Q: The target is a bacterial GDP-mannose pyrophosphatase, and the binder a 63-residue minibinder.

Target: MEVERVERSETVFAGRLLQVSRDHVLLADGRRAIREVAHHPGAVAILPIRDDGRIVFVRQYRYAVGKTLLEIPAGTREANEEPDACALRELEEETGYRAGRLRELIRFYVSPGWTDEELVVFVAEALSAGAAHPAGDERLHVVELAPEEAREALRTGSICDAKSVIALLGYFGWTLL

Starting design: SEYGELTPRQRARWAQLISAIIRLARRAGDDPEGRREALRQIAQLLGDFFLFLWEDNQRRARQ

Folding the sequences together gives this model.
């Protein structure tokens, strides 16, 4: 395996969420290259499945693409927050649900060509309503779909973000397509 | 239920993406590691779609 060695690293942007570095690296063959990396603290996503089989989504405006998307709940990890704790927190904040069972489905790098963001996807089951939605003013618009409705939304592109597609395919399998 | 709408151009690209995902799924089969790798490749294809979506929205805003 070939490893690129950092000879010099410069932070070229430091924002509220992202820090961007520009690294000068030495390749295994002695050539030099520039690597620009957006550093991200990591995120979780939650596929919430109700006891009746319905799937819980949220509608969220995504500034970066200028559209309101239909997505599974998700959020950025806080400092020193374990992924499973983050998943339970974000699920309750965004939907008002608490999960009785939580398990990791998959983790992946969202776009490792330019960011180190890792996304951990959980399945949440045995859902119950949390306390009188303590984050109700922060609550997103909740949409609950039967699996057949989620399949149609995937087919038409009404569900089109990576984490939601991956969660649905990972949980229901290829036959969902 | 009403969800965000893709334009005709964006929907055509989505249909191409769905076809590519189906082909990846068929190659992966039922092997657990093959499925995980296919899902990771699908995530990259979706990232490409979001880049297209961003670029297409920028083009439309300039018209």
């Amino acid at each position: 395996m070939e490893v690129e060695r950092v000879e010099r690293s410069e932070t070229v942007f430091a924002g509220r969420l992202l820090q961007v570095s520009r690294d000068h690296v030495l390749l295994a063959d002695g050539r030099r290259a520039i690597r620009e990396v957006a550093h991200h603290p990591g995120a979780v996503a939650i596929l919430p499945i109700r006891d009746d089989g319905r799937i819980v989504f949220v509608r969220q405006y995504r500034y970066a693409v200028g559209k309101t998307l239909l997505e599974i709940p998700a959020g950025t990890r806080e400092a020193n927050e374990e992924p499973d704790a983050c998943a339970l927190r974000e699920l309750e904040e965004e939907t008002g649900y608490r999960a009785g069972r939580l398990r990791e489905l998959i983790r992946f790098y969202v776009s490792p060509g330019w960011t180190d963001e890792e996304l951990v996807v959980f399945v949440a089951e045995a859902l119950s309503a949390g306390a009188a939605h303590p984050a109700g003013d922060e609550r997103l618009h909740v949409v609950e779909l039967a699996p057949e409705e989620a399949r149609e939304a995937l087919r038409t592109g009404s569900i089109c973000d990576a984490k939601s597609v991956i969660a649905l395919l990972g949980y229901f399998g290829w036959t969902l397509l | 239920s009403e969800y965000g709408e893709l334009t005709p151009r964006q929907r055509a690209r989505w249909a191409q993406l769905i076809s590519a995902i189906i082909r990846l799924a068929r190659r992966a089969g039922d092997d657990p590691e093959g499925r995980r790798e296919a899902l990771r490749q699908i995530a990259q294809l979706l990232g490409d779609f979001f880049l297209f979506l961003w670029e297409d929205n920028q083009r439309r805003a300039r018209q």

What is the site like?

A: It spans target helices, strands and loops, roughly residues 59–69, 105–114 and 154–177. The starting design has no reliably modelled position against it. All structures and outcomes here are model predictions, untested by experiment.

Q: What does L39→V do in the binder's second helix?

A: It is predicted to diminish binding. Neither version docks convincingly, so contacts cannot say why. The starting sequence remains the working design.

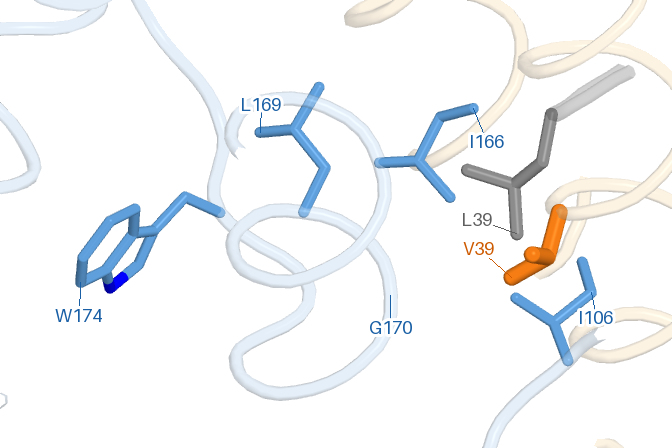
L39→V beside target I106, I166, L169, G170 and W174, with the old side chain gray, the new one orange and target residues blue. Here and below, any dashes link polar atoms that lie close in one sampled model; the description keeps to bonds found in a majority of the models.

Q: And A38→L, next door?

A: This variant is expected to be a weaker binder. Its placement is also uncertain, leaving the loss unexplained, and A38 stays.

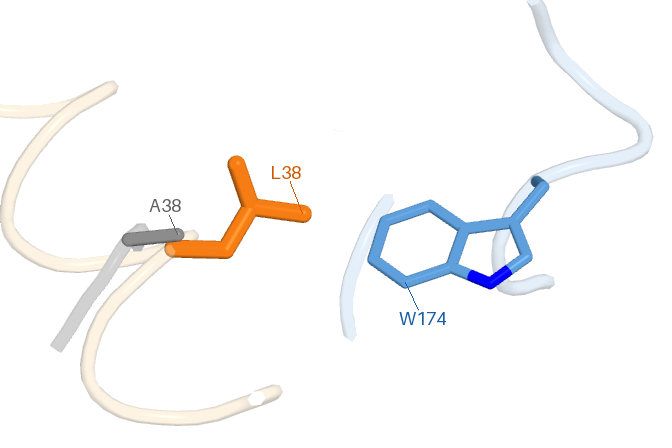
A38→L with target W174.

Q: What about N57→F, late in the second helix?

A: Predicted binding is greatly improved. The binder now takes a definite position, with F57 against target V65 and G66. A nonpolar ring on this loop may help settle the complex. This becomes the working design.

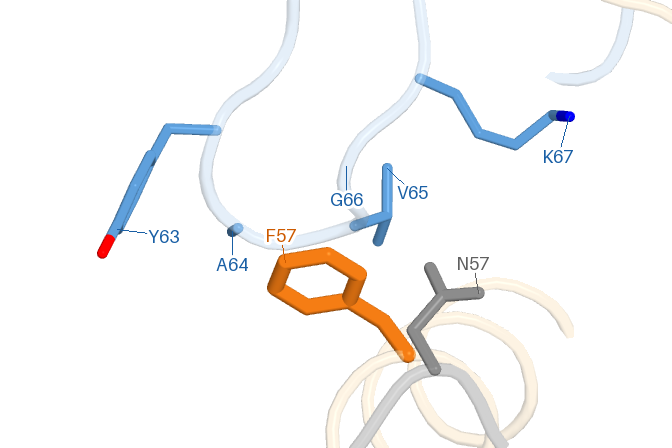
N57→F with target Y63 through K67.

Q: How does I18→W fare in the first helix?

A: It is predicted to boost binding greatly and is kept. Isoleucine only grazed target L154, whereas tryptophan lies against L154, R155 and L177. Its broad ring probably bridges a gap, outweighing the lost contacts of binder I22 with target L177 and binder I42 with target L169.

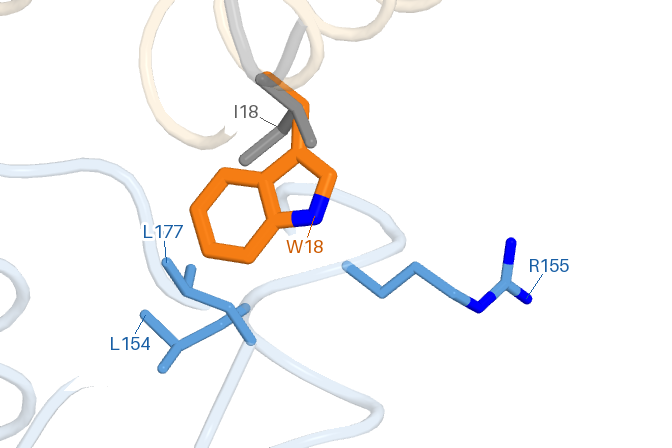
I18→W with target L154, R155 and L177.

Q: What happens with L39→V/L53→Y, both in the second helix?

A: The variant is expected to be a far weaker binder and is dropped. L39 nestled among target I106, I166, L169 and W174, and L53 met target V65; now the docking becomes uncertain. Valine may underfill its hydrophobic patch, but the two effects cannot be separated here.

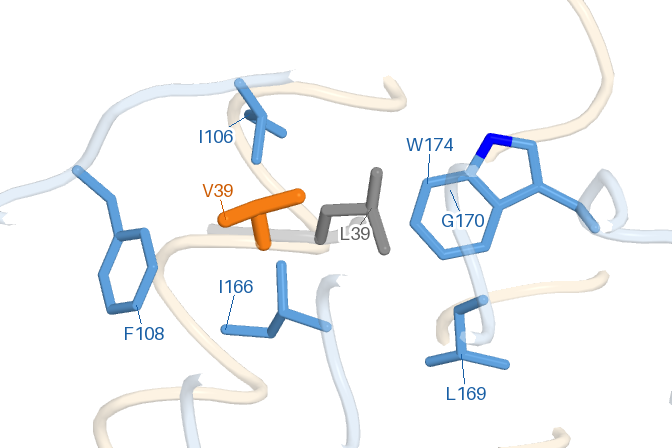
L39→V with target I106, F108, I166, L169, G170 and W174.

Q: And A38→Y?

A: Predicted binding is sharply reduced, so alanine stays. A38 rested against target W174, while tyrosine finds no lasting partner. Binder R36 and R40 gain hydrogen bonds to the target backbone, but binder F50 loses target C160 and D161, suggesting that the bulky ring shifts the helix.

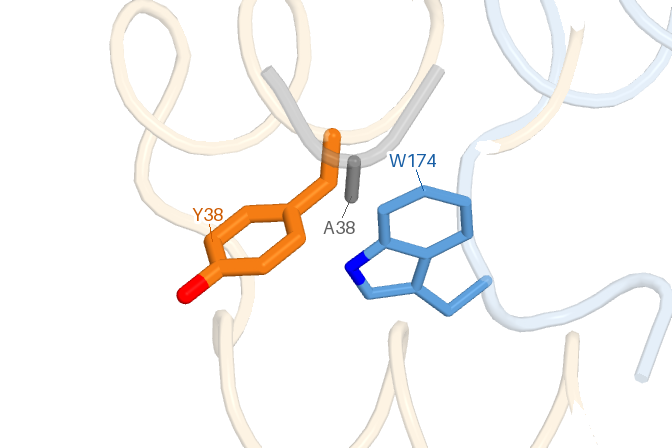
A38→Y with target W174.

Q: What about L6→V/R35→K, in the opening loop and second helix?

A: Together they are predicted to diminish binding greatly and are discarded. L6 met target G157, whereas valine only brushes target K67, and binder G4 loses its backbone hydrogen bond with target T68. Lysine keeps arginine's contact with target W174. The loop looks the likelier cause, though neither mutation is isolated.

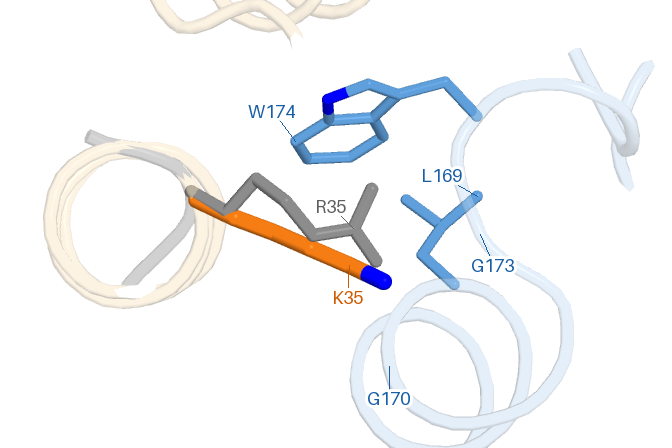
R35→K with target L169, G170, G173 and W174.

Q: What does L53→F do?

A: Predicted binding is reduced, and leucine stays. Phenylalanine keeps target V65 and adds K67 and C160, but binder Q10 loses its hydrogen bond to K67. The extra nonpolar contact may not repay that loss.

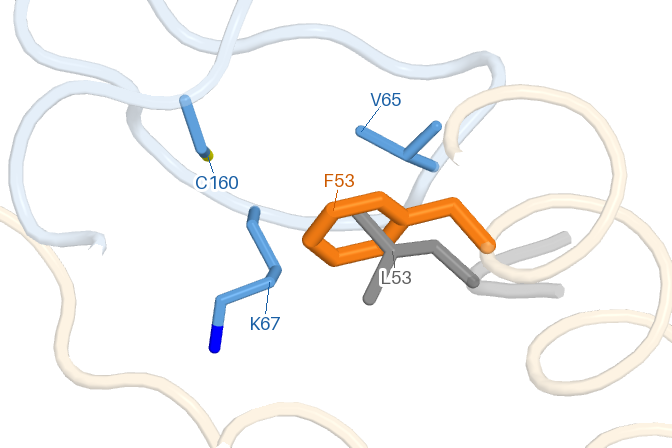
L53→F with target V65, K67 and C160.

Q: And R35→I?

A: Predicted binding is essentially unchanged, so R35 stays. Both side chains lie against target W174, suggesting that this contact needs hydrocarbon surface more than charge. Binder F50 changes partners with little apparent net effect.

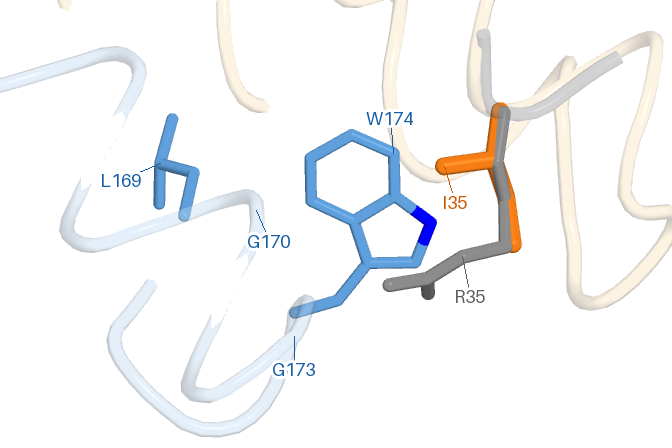
R35→I with target L169, G170, G173 and W174.

Q: How about R40→Y in the second helix?

A: This is expected to be a stronger binder and becomes the working design. Arginine had no consistent partner, while tyrosine meets target I106 and F108. An aromatic ring plausibly suits these nonpolar strand residues better than a flexible, charged chain, although binder F50 loses target C160.

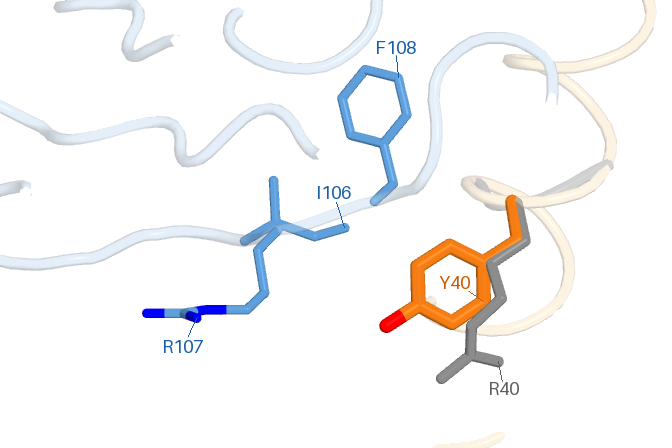
R40→Y with target I106, R107 and F108.

Q: What does L17→V do in the first helix?

A: It leaves predicted binding about the same. Neither residue makes lasting contact with the target, which probably explains the tolerance. L17 stays.

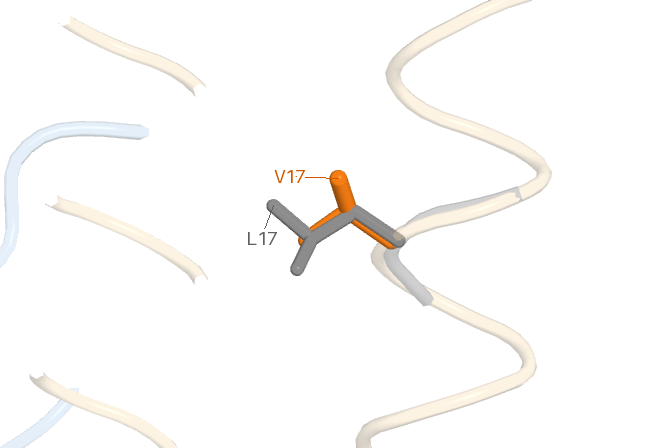
L17→V, with no target residue near enough to draw.

Q: And the reversal F57→N?

A: Predicted binding is largely unchanged, and F57 is retained. Phenylalanine covered target A64, V65 and G66; asparagine touches only V65. The ring that mattered so much earlier may be dispensable once W18 and Y40 help hold the binder.

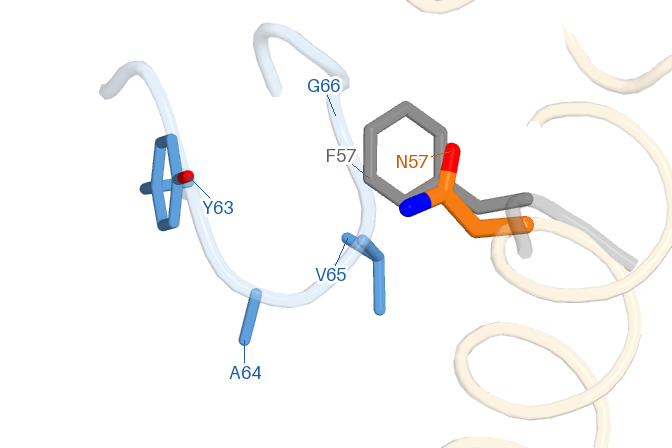
F57→N with target Y63 through G66.

Q: What about A25→Y/A28→I, late in the first helix?

A: The pair is predicted to diminish binding substantially and is not kept. A25 sat against target W174, and A28 grazed it. Tyrosine instead meets target G173 and L177 and hydrogen-bonds to the L169 backbone, while isoleucine has no stable partner. Binder A38, L39 and I42 all lose W174, so the added bulk may disrupt the fit around that ring.

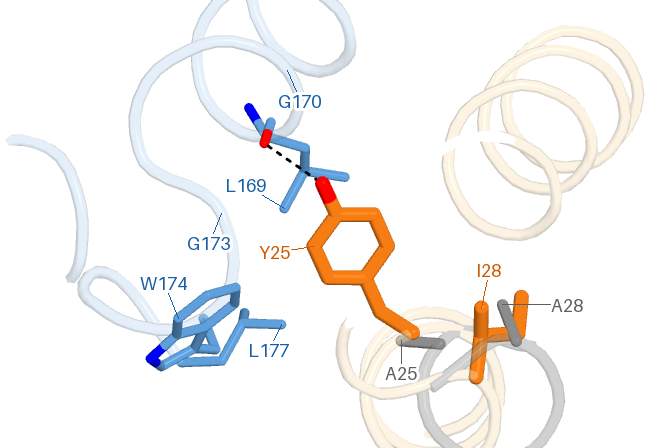
A25→Y/A28→I with target L169, G170, G173, W174 and L177.

Q: How does L39→F fare?

A: It is expected to be a much weaker binder, so L39 stays. Phenylalanine keeps leucine's partners and adds target G170, but binder Y40 loses target I106, and binder I42 and A43 lose target I166. The ring may prop its neighbours away. With valine also unfavorable, leucine seems the appropriate size.

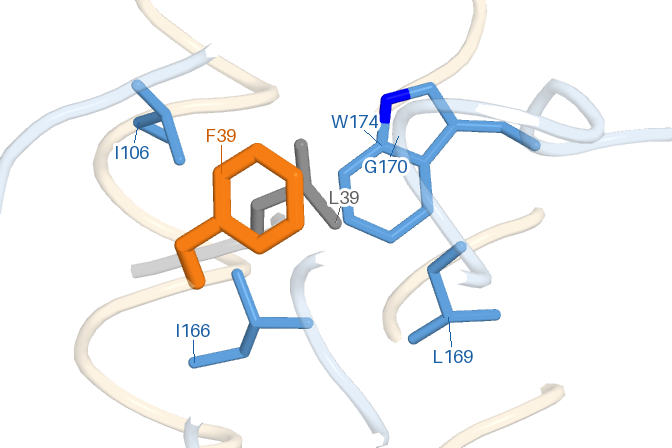
L39→F with target I106, I166, L169, G170 and W174.

Q: And G4→N in the opening loop?

A: Predicted binding is effectively unchanged. Glycine lightly touched target T68, and asparagine rests against both K67 and T68, without evident benefit. G4 stays.

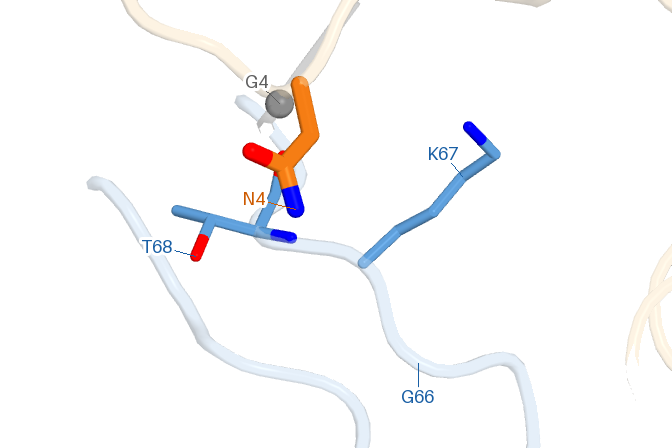
G4→N with target G66, K67 and T68.

Q: What happens with I42→M/W54→I in the second helix?

A: Predicted binding is improved, and both mutations enter the working design. Methionine keeps isoleucine's contact with target W174 but gives up I166. I54 reaches target V65 as well as A64, tryptophan's partner. Binder W18 gains target V165, and binder R11 meets target T156, despite nearing the like-charged R155. The binder may seat better overall, but neither mutation can be credited alone.

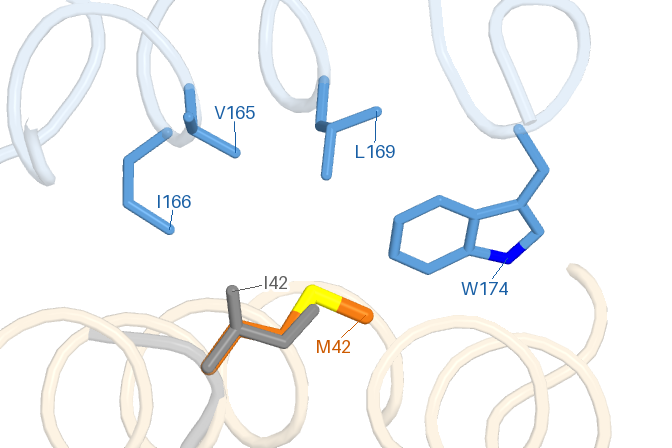
I42→M with target V165, I166, L169 and W174.

Q: And A25→Y/R36→T, one in each helix?

A: This variant is expected to be a far weaker binder and is dropped. Tyrosine touches target G173, W174 and L177, but alanine's backbone hydrogen bond to W174 gives way to a bond with the target L169 backbone. Threonine loses arginine's faint contact with target L105 and I106. Binder A38 loses W174, and binder W18 loses target V165. Crowding by Y25 would fit both variants containing it, though it never appears alone.

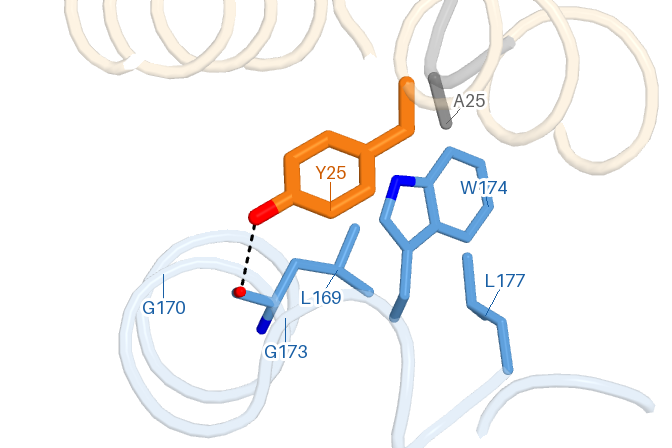
A25→Y with target L169, G170, G173, W174 and L177.

Q: Which design is best overall?

A: The one carrying I18→W/R40→Y/I42→M/W54→I/N57→F. It is expected to be a far stronger binder than the start, with a confidently modelled interface.

Final design: SEYGELTPRQRARWAQLWSAIIRLARRAGDDPEGRREALYQMAQLLGDFFLFLIEDFQRRARQ

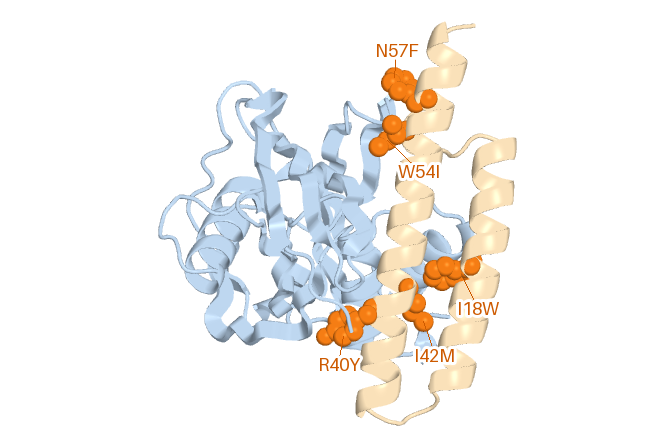
The whole final complex, with the target pale blue, the binder pale orange and side chains that differ from the start as orange spheres.

Q: What does this target want from a binder?

A: The predictions favor nonpolar side chains sized to each patch. A large aromatic at binder position 18 spans target L154, R155, V165 and L177, and another at 40 covers target I106 and F108. Leucine at 39 fits among target I106, I166, L169 and W174. Around W174, the models favor alanine at binder 25 and 38, with M42 alongside and either arginine or isoleucine at 35.

Binder L53, I54 and F57 cover the target loop around V65, although the ring at 57 becomes optional. Polar contacts also look worth preserving: binder G4 and Q10 hydrogen-bond to target T68 and K67, and binder R11 and W14 to the target backbone at L154–T156.

The predictions argue against bulk at 38 and probably 25, valine or phenylalanine at 39, and aromatic rings at 53. A larger side chain can add contacts of its own while costing its neighbours theirs.